# Editing an antibody Fv against a bacterial HugZ family protein

The site on this bacterial HugZ family protein posed a mixed chemical problem. Within one largely helical stretch, a binder had to accommodate hydrophobic side chains, polar backbone groups and charged residues.

Target sequence: MENTVAKTDTGDDFSSVQSQLAGLLSSRQSLVFSTCDAQGLSELGVAPFVYDEGDFAVLLSNLAPHTQHLLHSPHIQVMLLEDEAETRQPYARVRMSVSCAAQRLARSEARSDAVFELMQARFGSIVPLLRDLDDFHVFILTPKYGRFIAGFGKAYRLEGVSVVEHLRG

Starting Fv: VH: QVQLQESGPGLVKPSQTLSLTCTVSAYSNSILDSWNWIRQHPGKGLEWIGYILQRGKTSYNPSLKSRVTISRDTSKNQFSLKLSSVTAADTAVYYCARFTPQLYFSSWGQGTTLTVSS VL: DIQMTQSPSSLSASVGDRVTITCRASQNINYFVAWYQQKPGKVPKPLIYSASNLQSGVPSRFSGSGSGTDFTLTISSLQPEDVATYFCHQTYSLPFTFGAGTKLELK

Predicted structure:
């Protein structure tokens, strides 16, 4: 629907690479994420997710230290990668890394209900169990900038999850 | 290895409250496990009654919700079922069972038979 | 509530036969089905979770398949110790619901 973009890249055709990225998005059930504390030390985590309206959505407990950091510093790095079993050459493993803005949804928001429904369709009865734990909340992770590696010598810059530039060195 | 053992009366009169206790050995501290009561009527299939989570939240089968209470005594590694206003229709074998994040009942107690009879 | 319709209700088969038991959900439940074996006088034992994942220690002659609404438990070559009642269980949502069971006997 949205046809309006900056006039910076009218000659390149990234449709094939964009399709590869879309395939990675649709085939992965969990993401790796990184947050930083106030001292700049990184924390890694793994979370099941759904991709909804251009955002990643995850369930995180308010009791987790990395969740508390997101409430004060709403930046999170997200990675999706292909399985090792599917990888012919580890140095060329297909993967996406994006910097995202994080936003917690209140449980009363309609989008929170919609995300719980999407999560349940994908992950089953574990989702109502997590909802019953009372402190799990939906976090919306909005992609801003990133990279997509589609193979050796095939690195691309992302705006959101859109391929916008081949990175040739 | 998690083991579960039911205990309680074998016979209860109509209109009384059934009270069963499940003792859990080698207790798991996973907050994603649920601790369940399931019953099996004579010659019939299985009916889920409800569960209690590690942190105390409960969920009940809507068909039984008005008569069911599941509670937990964390100091004794036990959880309990109370079913009020029993009738002959409540005659069944009652199991306690652990449900895991892999989405199945991984461990079951041996079952205890409850007969509702005057 | 999601109804699980299991068929057949009973069957007789000979040692070595391929046995197929089916379960149909009243709505799409993705792959969220577990299967249990209950031998006479014993408690249910898990066989399969998430439609097709075989539990550790369960003989490889057991397999599960299906997604959406239709699910199948298969015993590729029936053994005498497989005489039991088999139940499917939807693990998609609460309340948990089970099929009515399939009683498997030897001829």
């Amino acid at each position: 629907m949205e046809n309006t973009v900056a006039k910076t890249d009218t000659g390149d055709d990234f449709s094939s690479v964009q399709s590869q990225l879309a395939g990675l998005l649709s085939s992965r059930q969990s993401l790796v994420f990184s947050t930083c504390d106030a001292q700049g030390l990184s924390e890694l985590g793994v979370a099941p997710f759904v991709y909804d309206e251009g955002d990643f959505a995850v369930l995180l407990s308010n009791l987790a230290p990395h969740t508390q950091h997101l409430l004060h510093s709403p930046h999170i790095q997200v990675m999706l990668l292909e399985d090792e079993a599917e990888t012919r050459q580890p140095y060329a493993r297909v993967r996406m890394s994006v910097s995202c803005a994080a936003q917690r949804l209140a449980r009363s928001e309609a989008r929170s209900d919609a995300v719980f429904e999407l999560m349940q369709a994908r992950f089953g009865s574990i989702v109502p169990l997590l909802r019953d734990l009372d402190d799990f909340h939906v976090f919306i992770l909005t992609p801003k900038y990133g990279r997509f590696i589609a193979g050796f010598g095939k690195a691309y810059r992302l705006e959101g999850v859109s391929v916008v530039e081949h990175l040739r060195g | 290895q998690v083991q579960l053992q039911e205990s309680g009366p074998g016979l209860v009169k109509p209109s009384q409250t059934l009270s069963l206790t499940c003792t859990v050995s080698a207790y798991s501290n996973s907050i994603l496990d649920s601790w369940n009561w399931i019953r099996q009527h004579p010659g019939k299939g299985l009916e889920w009654i409800g569960y209690i989570l590690q942190r105390g939240k409960t969920s009940y089968n809507p068909s039984l919700k008005s008569r069911v209470t599941i509670s937990r005594d964390t100091s004794k590694n036990q959880f309990s079922l109370k079913l009020s206003s029993v009738t002959a229709a409540d005659t069944a074998v009652y199991y306690c069972a652990r449900f895991t994040p892999q989405l199945y009942f991984s461990s079951w107690g041996q079952g205890t038979t409850l007969t509702v009879s005057s | 509530d999601i109804q699980m319709t299991q068929s057949p209700s009973s069957l007789s088969a000979s040692v070595g036969d391929r046995v197929t038991i089916t379960c149909r959900a009243s709505q799409n439940i993705n792959y969220f089905v577990a299967w249990y074996q209950q031998k006479p006088g014993k408690v249910p034992k898990p066989l399969i979770y998430s439609a097709s994942n075989l539990q550790s220690g369960v003989p490889s002659r057991f397999s599960g398949s299906g997604s959406g609404t239709d699910f199948t438990l298969t015993i590729s070559s029936l053994q005498p110790e497989d005489v039991a009642t088999y139940f499917c269980h939807q693990t998609y949502s609460l309340p948990f619901t089970f099929g009515a069971g399939t009683k498997l006997e030897l001829k």

All structures and binding effects here were model predictions, and experiments might show something different. Numbering is sequential along each chain. Binder residues carry VH or VL, and residues without a prefix belong to the target. Each variant was compared with its parent, the best design at that point.

## VH S59->R + VL Y92->F

VH S59 only grazed D132. VL Y92 lay against Q120 and A121, with backbone hydrogen bonds to Q120 and S125. The variant ranked better and became the parent. VH R59 formed a salt bridge with D132, while VL F92 kept the tyrosine's contacts without its hydroxyl. The charge pair was a plausible cause, though neither edit was tested alone.

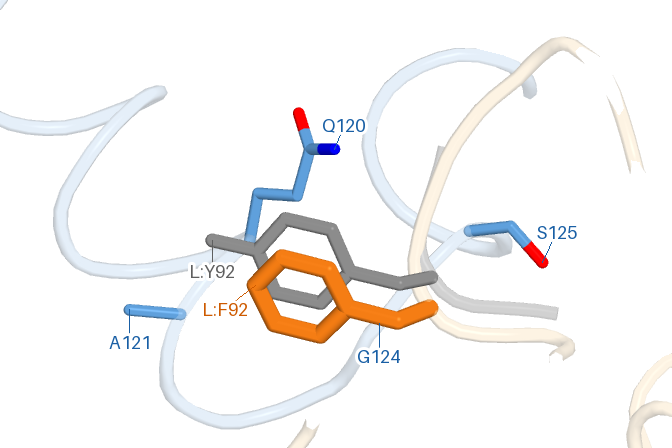
VL Y92->F, with the old side chain in gray, the new in orange and target Q120, A121, G124 and S125 in blue. Throughout, dashed lines are the polar contacts of just the one model drawn; the text follows the consensus of the predictions, so the two can differ.

## VH R59->Q + VL F96->L

VH R59 paired with D132, and VL F96 rested on S125. This variant came out behind in the prediction. Glutamine offered D132 a neutral hydrogen bond, and leucine hardly reached S125. VH I31 gained packing against L133, but VL N30 lost its hydrogen bond to the A121 backbone. Losing either the charge or the ring could have mattered.

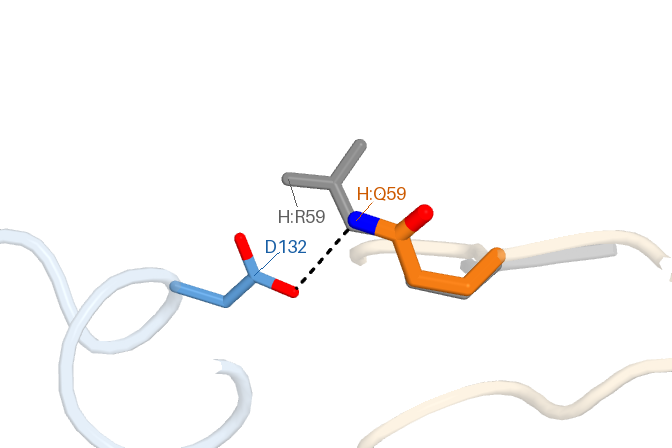
VH R59->Q beside target D132.

## VL F32->L + VL F96->W

VL F32 covered R122, F123 and G124, while VL F96 met S125. Shrinking the first and enlarging the second ranked far worse. No reliable binding pose emerged, so a poorer fit around this segment could only be inferred.

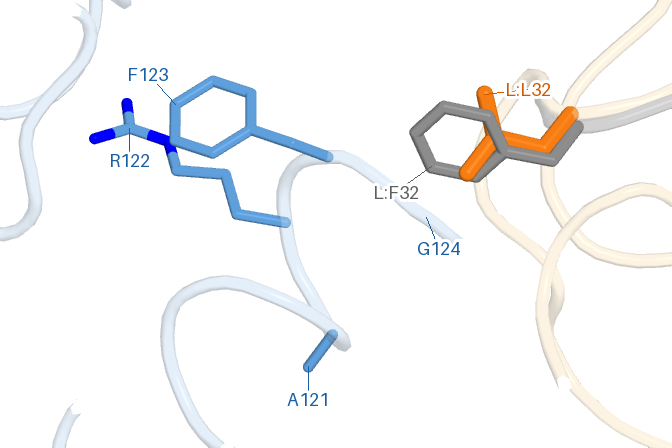
VL F32->L with target A121, R122, F123 and G124.

## VH I31->M + VL T91->L

VH I31 brushed L129 and L133, and VL T91 hydrogen-bonded to S125 through its backbone. The pair was predicted to be very harmful, and the Fv could not be placed with confidence. Leucine retains the same backbone groups, but its bulk may have shifted the loop presenting them. Methionine could also have contributed.

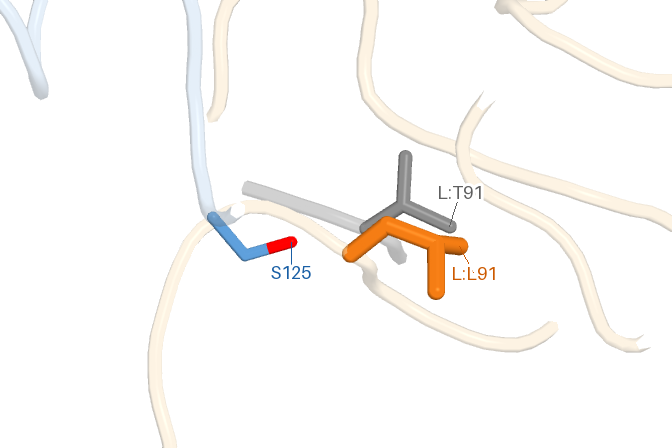
VL T91->L next to target S125.

## VH S34->A + VL S93->A

Both serines made marginal contacts, VH S34 with L129 and VL S93 with Q120 and S125. The alanines outperformed them in silico and were carried forward. VH A34 had no stable target contact and VL A93 stayed marginal, yet VH I31 gained packing with L133, as did VH L32 with L130. The benefit may have come indirectly, through better seating of CDR-H1.

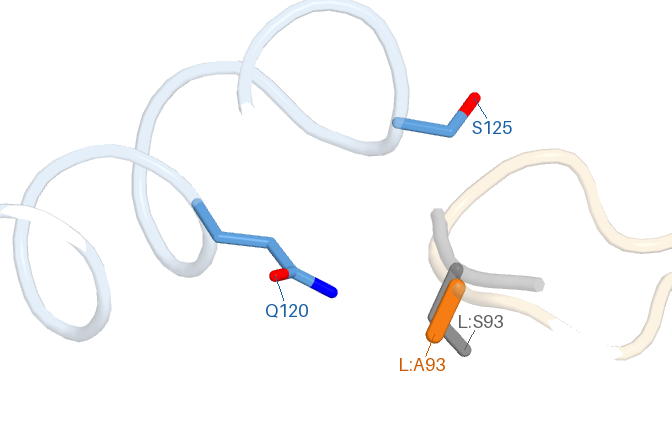
VL S93->A near target Q120 and S125.

## VH F99->Y + VL A93->S

VH F99 leaned on L129, and VL A93 skimmed Q120 and S125. Adding a hydroxyl to each left the ranking about level, and the parent stayed. VH Y99 kept the packing and hydrogen-bonded to S125. That bond may only have repaid the cost of taking polar groups out of water.

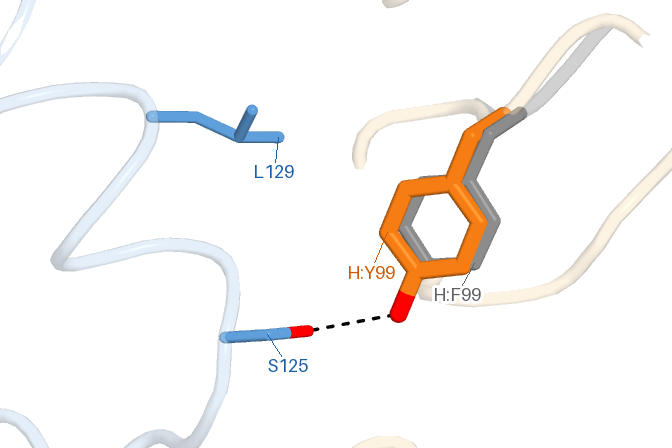
VH F99->Y with target S125 and L129.

## VL F92->M + VL F96->N

VL F92 engaged Q120, A121 and the S125 backbone, while VL F96 packed against S125. Without these rings, the variant fell far behind in the prediction. Methionine retained A121 and S125 but lost Q120, and asparagine made no lasting contact. CDR-L3 probably needed the broad surface of one or both rings.

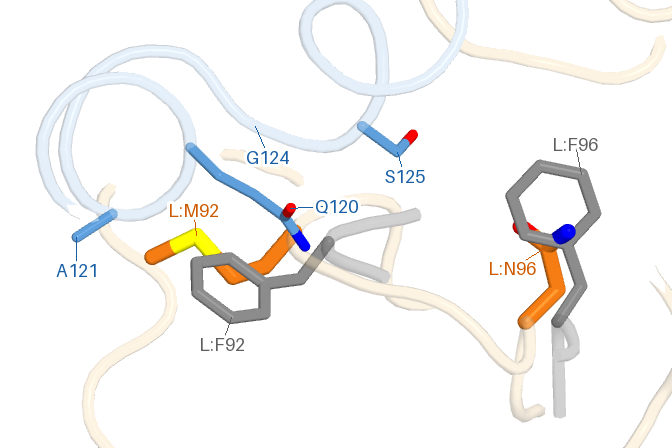
VL F92->M + VL F96->N with target Q120, A121, G124 and S125.

## VH P101->D + VH L103->M

Both original residues faced I126, VH P101 loosely and VH L103 closely. The variant ranked worse. Aspartate remained at the fringe of I126, and methionine reached both S125 and I126, so the contacts did not explain the decline. Losing proline's rigidity or placing a charge near a hydrophobic side chain might have been costly.

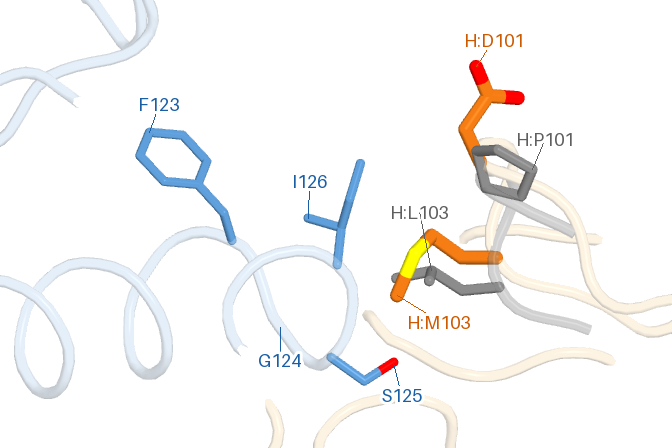
VH P101->D + VH L103->M with target F123, G124, S125 and I126.

## VH L53->F + VL A93->I

VH L53 sat against L129, while VL A93 scarcely met Q120 and S125. The larger side chains underperformed badly in silico. VH F53 spread over L129, D132 and L133, and VL I93 pressed on Q120, but the salt bridge from VH R55 to D135 disappeared. Added bulk may have displaced a more valuable interaction.

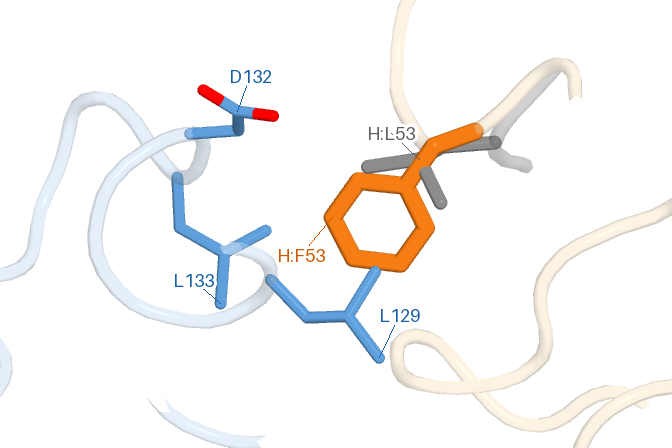
VH L53->F with target L129, D132 and L133.

## VL F32->V + VL T91->L

VL F32 spanned R122 through G124, and the VL T91 backbone held S125. The prediction put this variant far behind, with no dependable pose. Both positions had figured in earlier large losses, suggesting a tight shape requirement, although neither was edited alone.

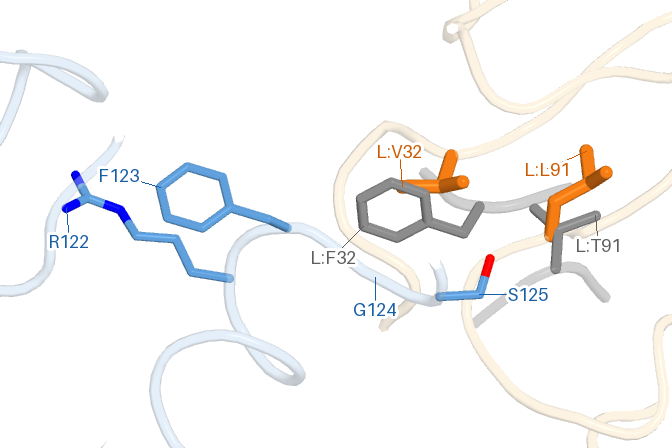
VL F32->V + VL T91->L with target R122, F123, G124 and S125.

## VL F92->W + VL F96->Y

The VL F92 ring lay on Q120 and A121, and that of VL F96 on S125. Their replacements ranked far worse and left the binding geometry uncertain. Aromatic character alone apparently did not suffice: the larger indole or the added hydroxyl may not have fitted.

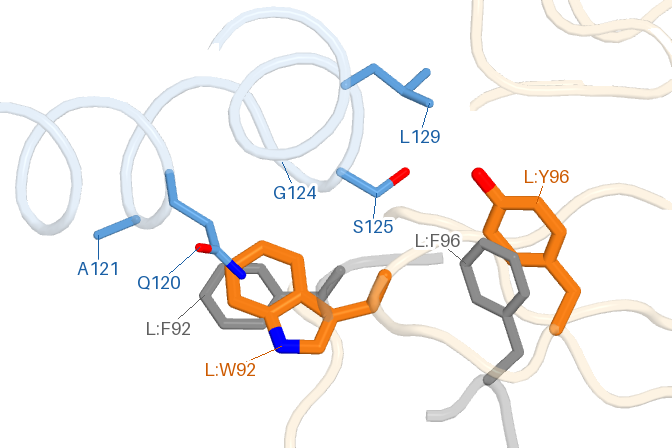
VL F92->W + VL F96->Y with target Q120, A121, G124, S125 and L129.

## VH S30->D + VL Y31->K

VH S30 had no persistent target contact, and VL Y31 lightly touched Q29. The charged pair came out ahead in the prediction, giving a new parent. Neither new side chain held the target, but VH Y51 regained a hydrogen bond to D132 seen in the starting design. Direct contacts did not explain the gain, which might have reflected loop positioning or longer-range electrostatics.

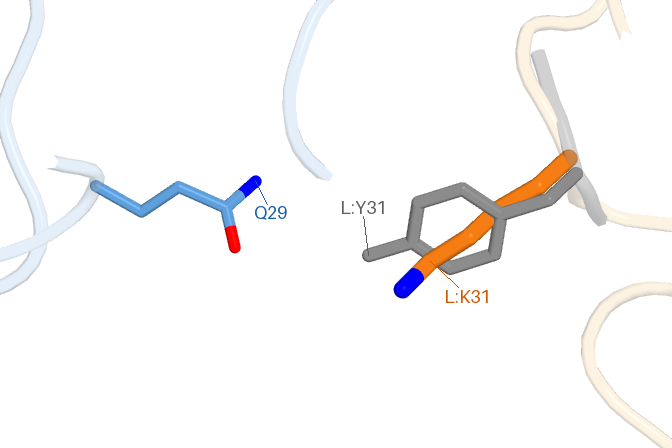
VL Y31->K with target Q29.

## VH F99->Y + VL Q55->E

VH F99 contacted L129, whereas VL Q55 had no regular target partner. The edits were predicted to be harmless but brought no gain and were dropped. VH Y99 again bonded to S125, this time without the L129 packing, perhaps an even trade. VL E55 remained unengaged.

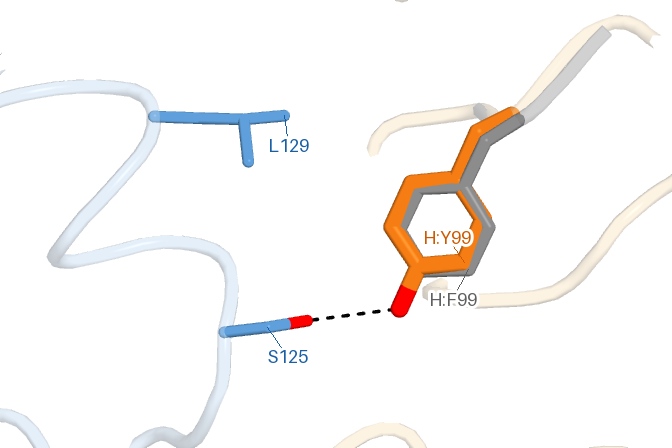
VH F99->Y alongside target S125 and L129.

## VL N53->T + VL Q55->E

Neither CDR-L2 residue steadily touched the target. The variant ranked about the same, leaving the parent in place. The replacements also made no steady contact, which probably explained the tolerance. Elsewhere, VH L53 gained packing with L129 and VH Y51 lost its bond to D132.

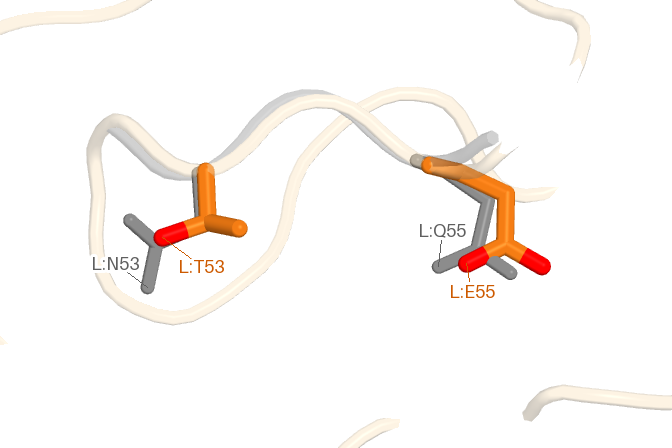
VL N53->T + VL Q55->E, with no target residue close enough to draw.

## VH L53->D + VH R55->L

VH L53 grazed L129 and D132 in this parent, and VH R55 paired with D135. The variant underperformed in silico. VH D53 put a negative charge beside D132, while VH L55 exchanged the salt bridge for packing against L133. VH K57 gained a hydrogen bond to the D132 backbone, but VH Y51 lost its bond to that residue. A less positive CDR-H2 likely suited this acidic patch poorly.

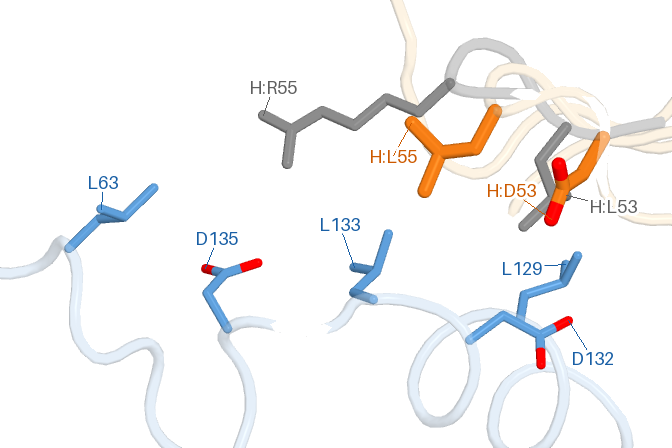
VH L53->D + VH R55->L with target L63, L129, D132, L133 and D135.

## VH S106->A + VL N53->T

VH S106 in CDR-H3 and VL N53 in CDR-L2 both lacked stable target contacts. The ranking hardly moved, and the parent was retained. Neither replacement found a partner, consistent with both positions lying outside the interface.

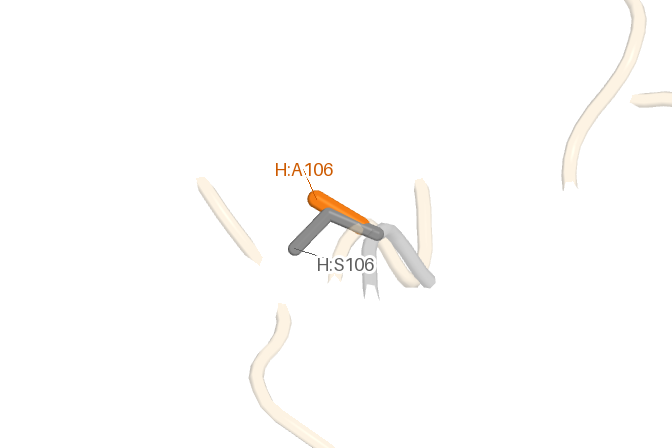
VH S106->A, with no target residue near enough to show.

## VH L32->S + VL F32->T

VH L32 nestled among I126, L129, L130 and L133, and VL F32 covered R122 through G124. These edits were predicted to be severely harmful, and no trustworthy pose remained. Small polar side chains probably could not replace the hydrophobic surface lost at one or both positions.

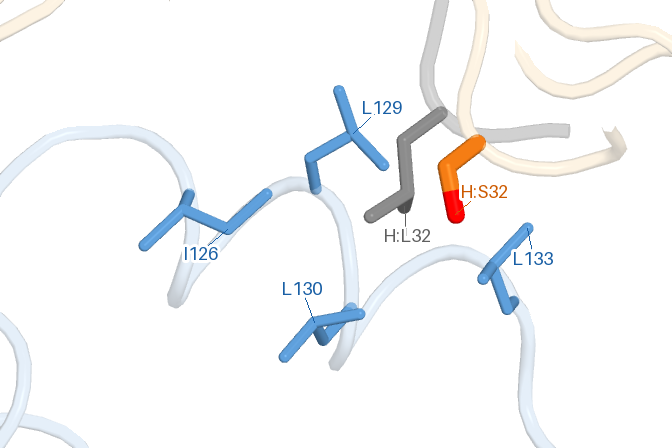
VH L32->S with target I126, L129, L130 and L133.

## The resulting design and what the predictions favored

The best design carried VH S30->D + VH S34->A + VH S59->R + VL Y31->K + VL Y92->F + VL S93->A. It ranked far better than the start, and its interface was predicted with moderate confidence.

Final Fv: VH: QVQLQESGPGLVKPSQTLSLTCTVSAYSNDILDAWNWIRQHPGKGLEWIGYILQRGKTRYNPSLKSRVTISRDTSKNQFSLKLSSVTAADTAVYYCARFTPQLYFSSWGQGTTLTVSS VL: DIQMTQSPSSLSASVGDRVTITCRASQNINKFVAWYQQKPGKVPKPLIYSASNLQSGVPSRFSGSGSGTDFTLTISSLQPEDVATYFCHQTFALPFTFGAGTKLELK

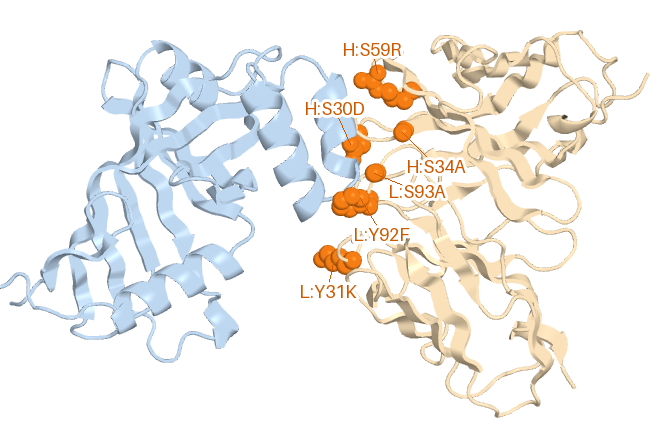
The final complex, with the target in pale blue, the binder in pale orange and side chains that differ from the start as orange spheres.

Because edits came in pairs, preferences at single positions remained inferences. Over the target's hydrophobic face of I126, L129, L130 and L133, the predictions favored nonpolar side chains, with VH L32 central and VH I31, VH F99 and VH L103 around it. Beside acidic D132 and D135 they favored a positive CDR-H2, with salt bridges from VH R59 and VH R55 and support from VH Y51 and VH K57.

Along Q120 through S125, the predictions favored phenylalanine at VL 32, VL 92 and VL 96, together with hydrogen bonds from VL N30 and the backbones of VL T91 and VL F92. Small residues suited VH 34 and VL 93. The changes to avoid, on this computed evidence, were replacing those three rings, adding bulk at VL 91, VL 93 or VH 53, altering VH P101 and VH L103 together, making VH 32 small and polar, and stripping positive charge from CDR-H2.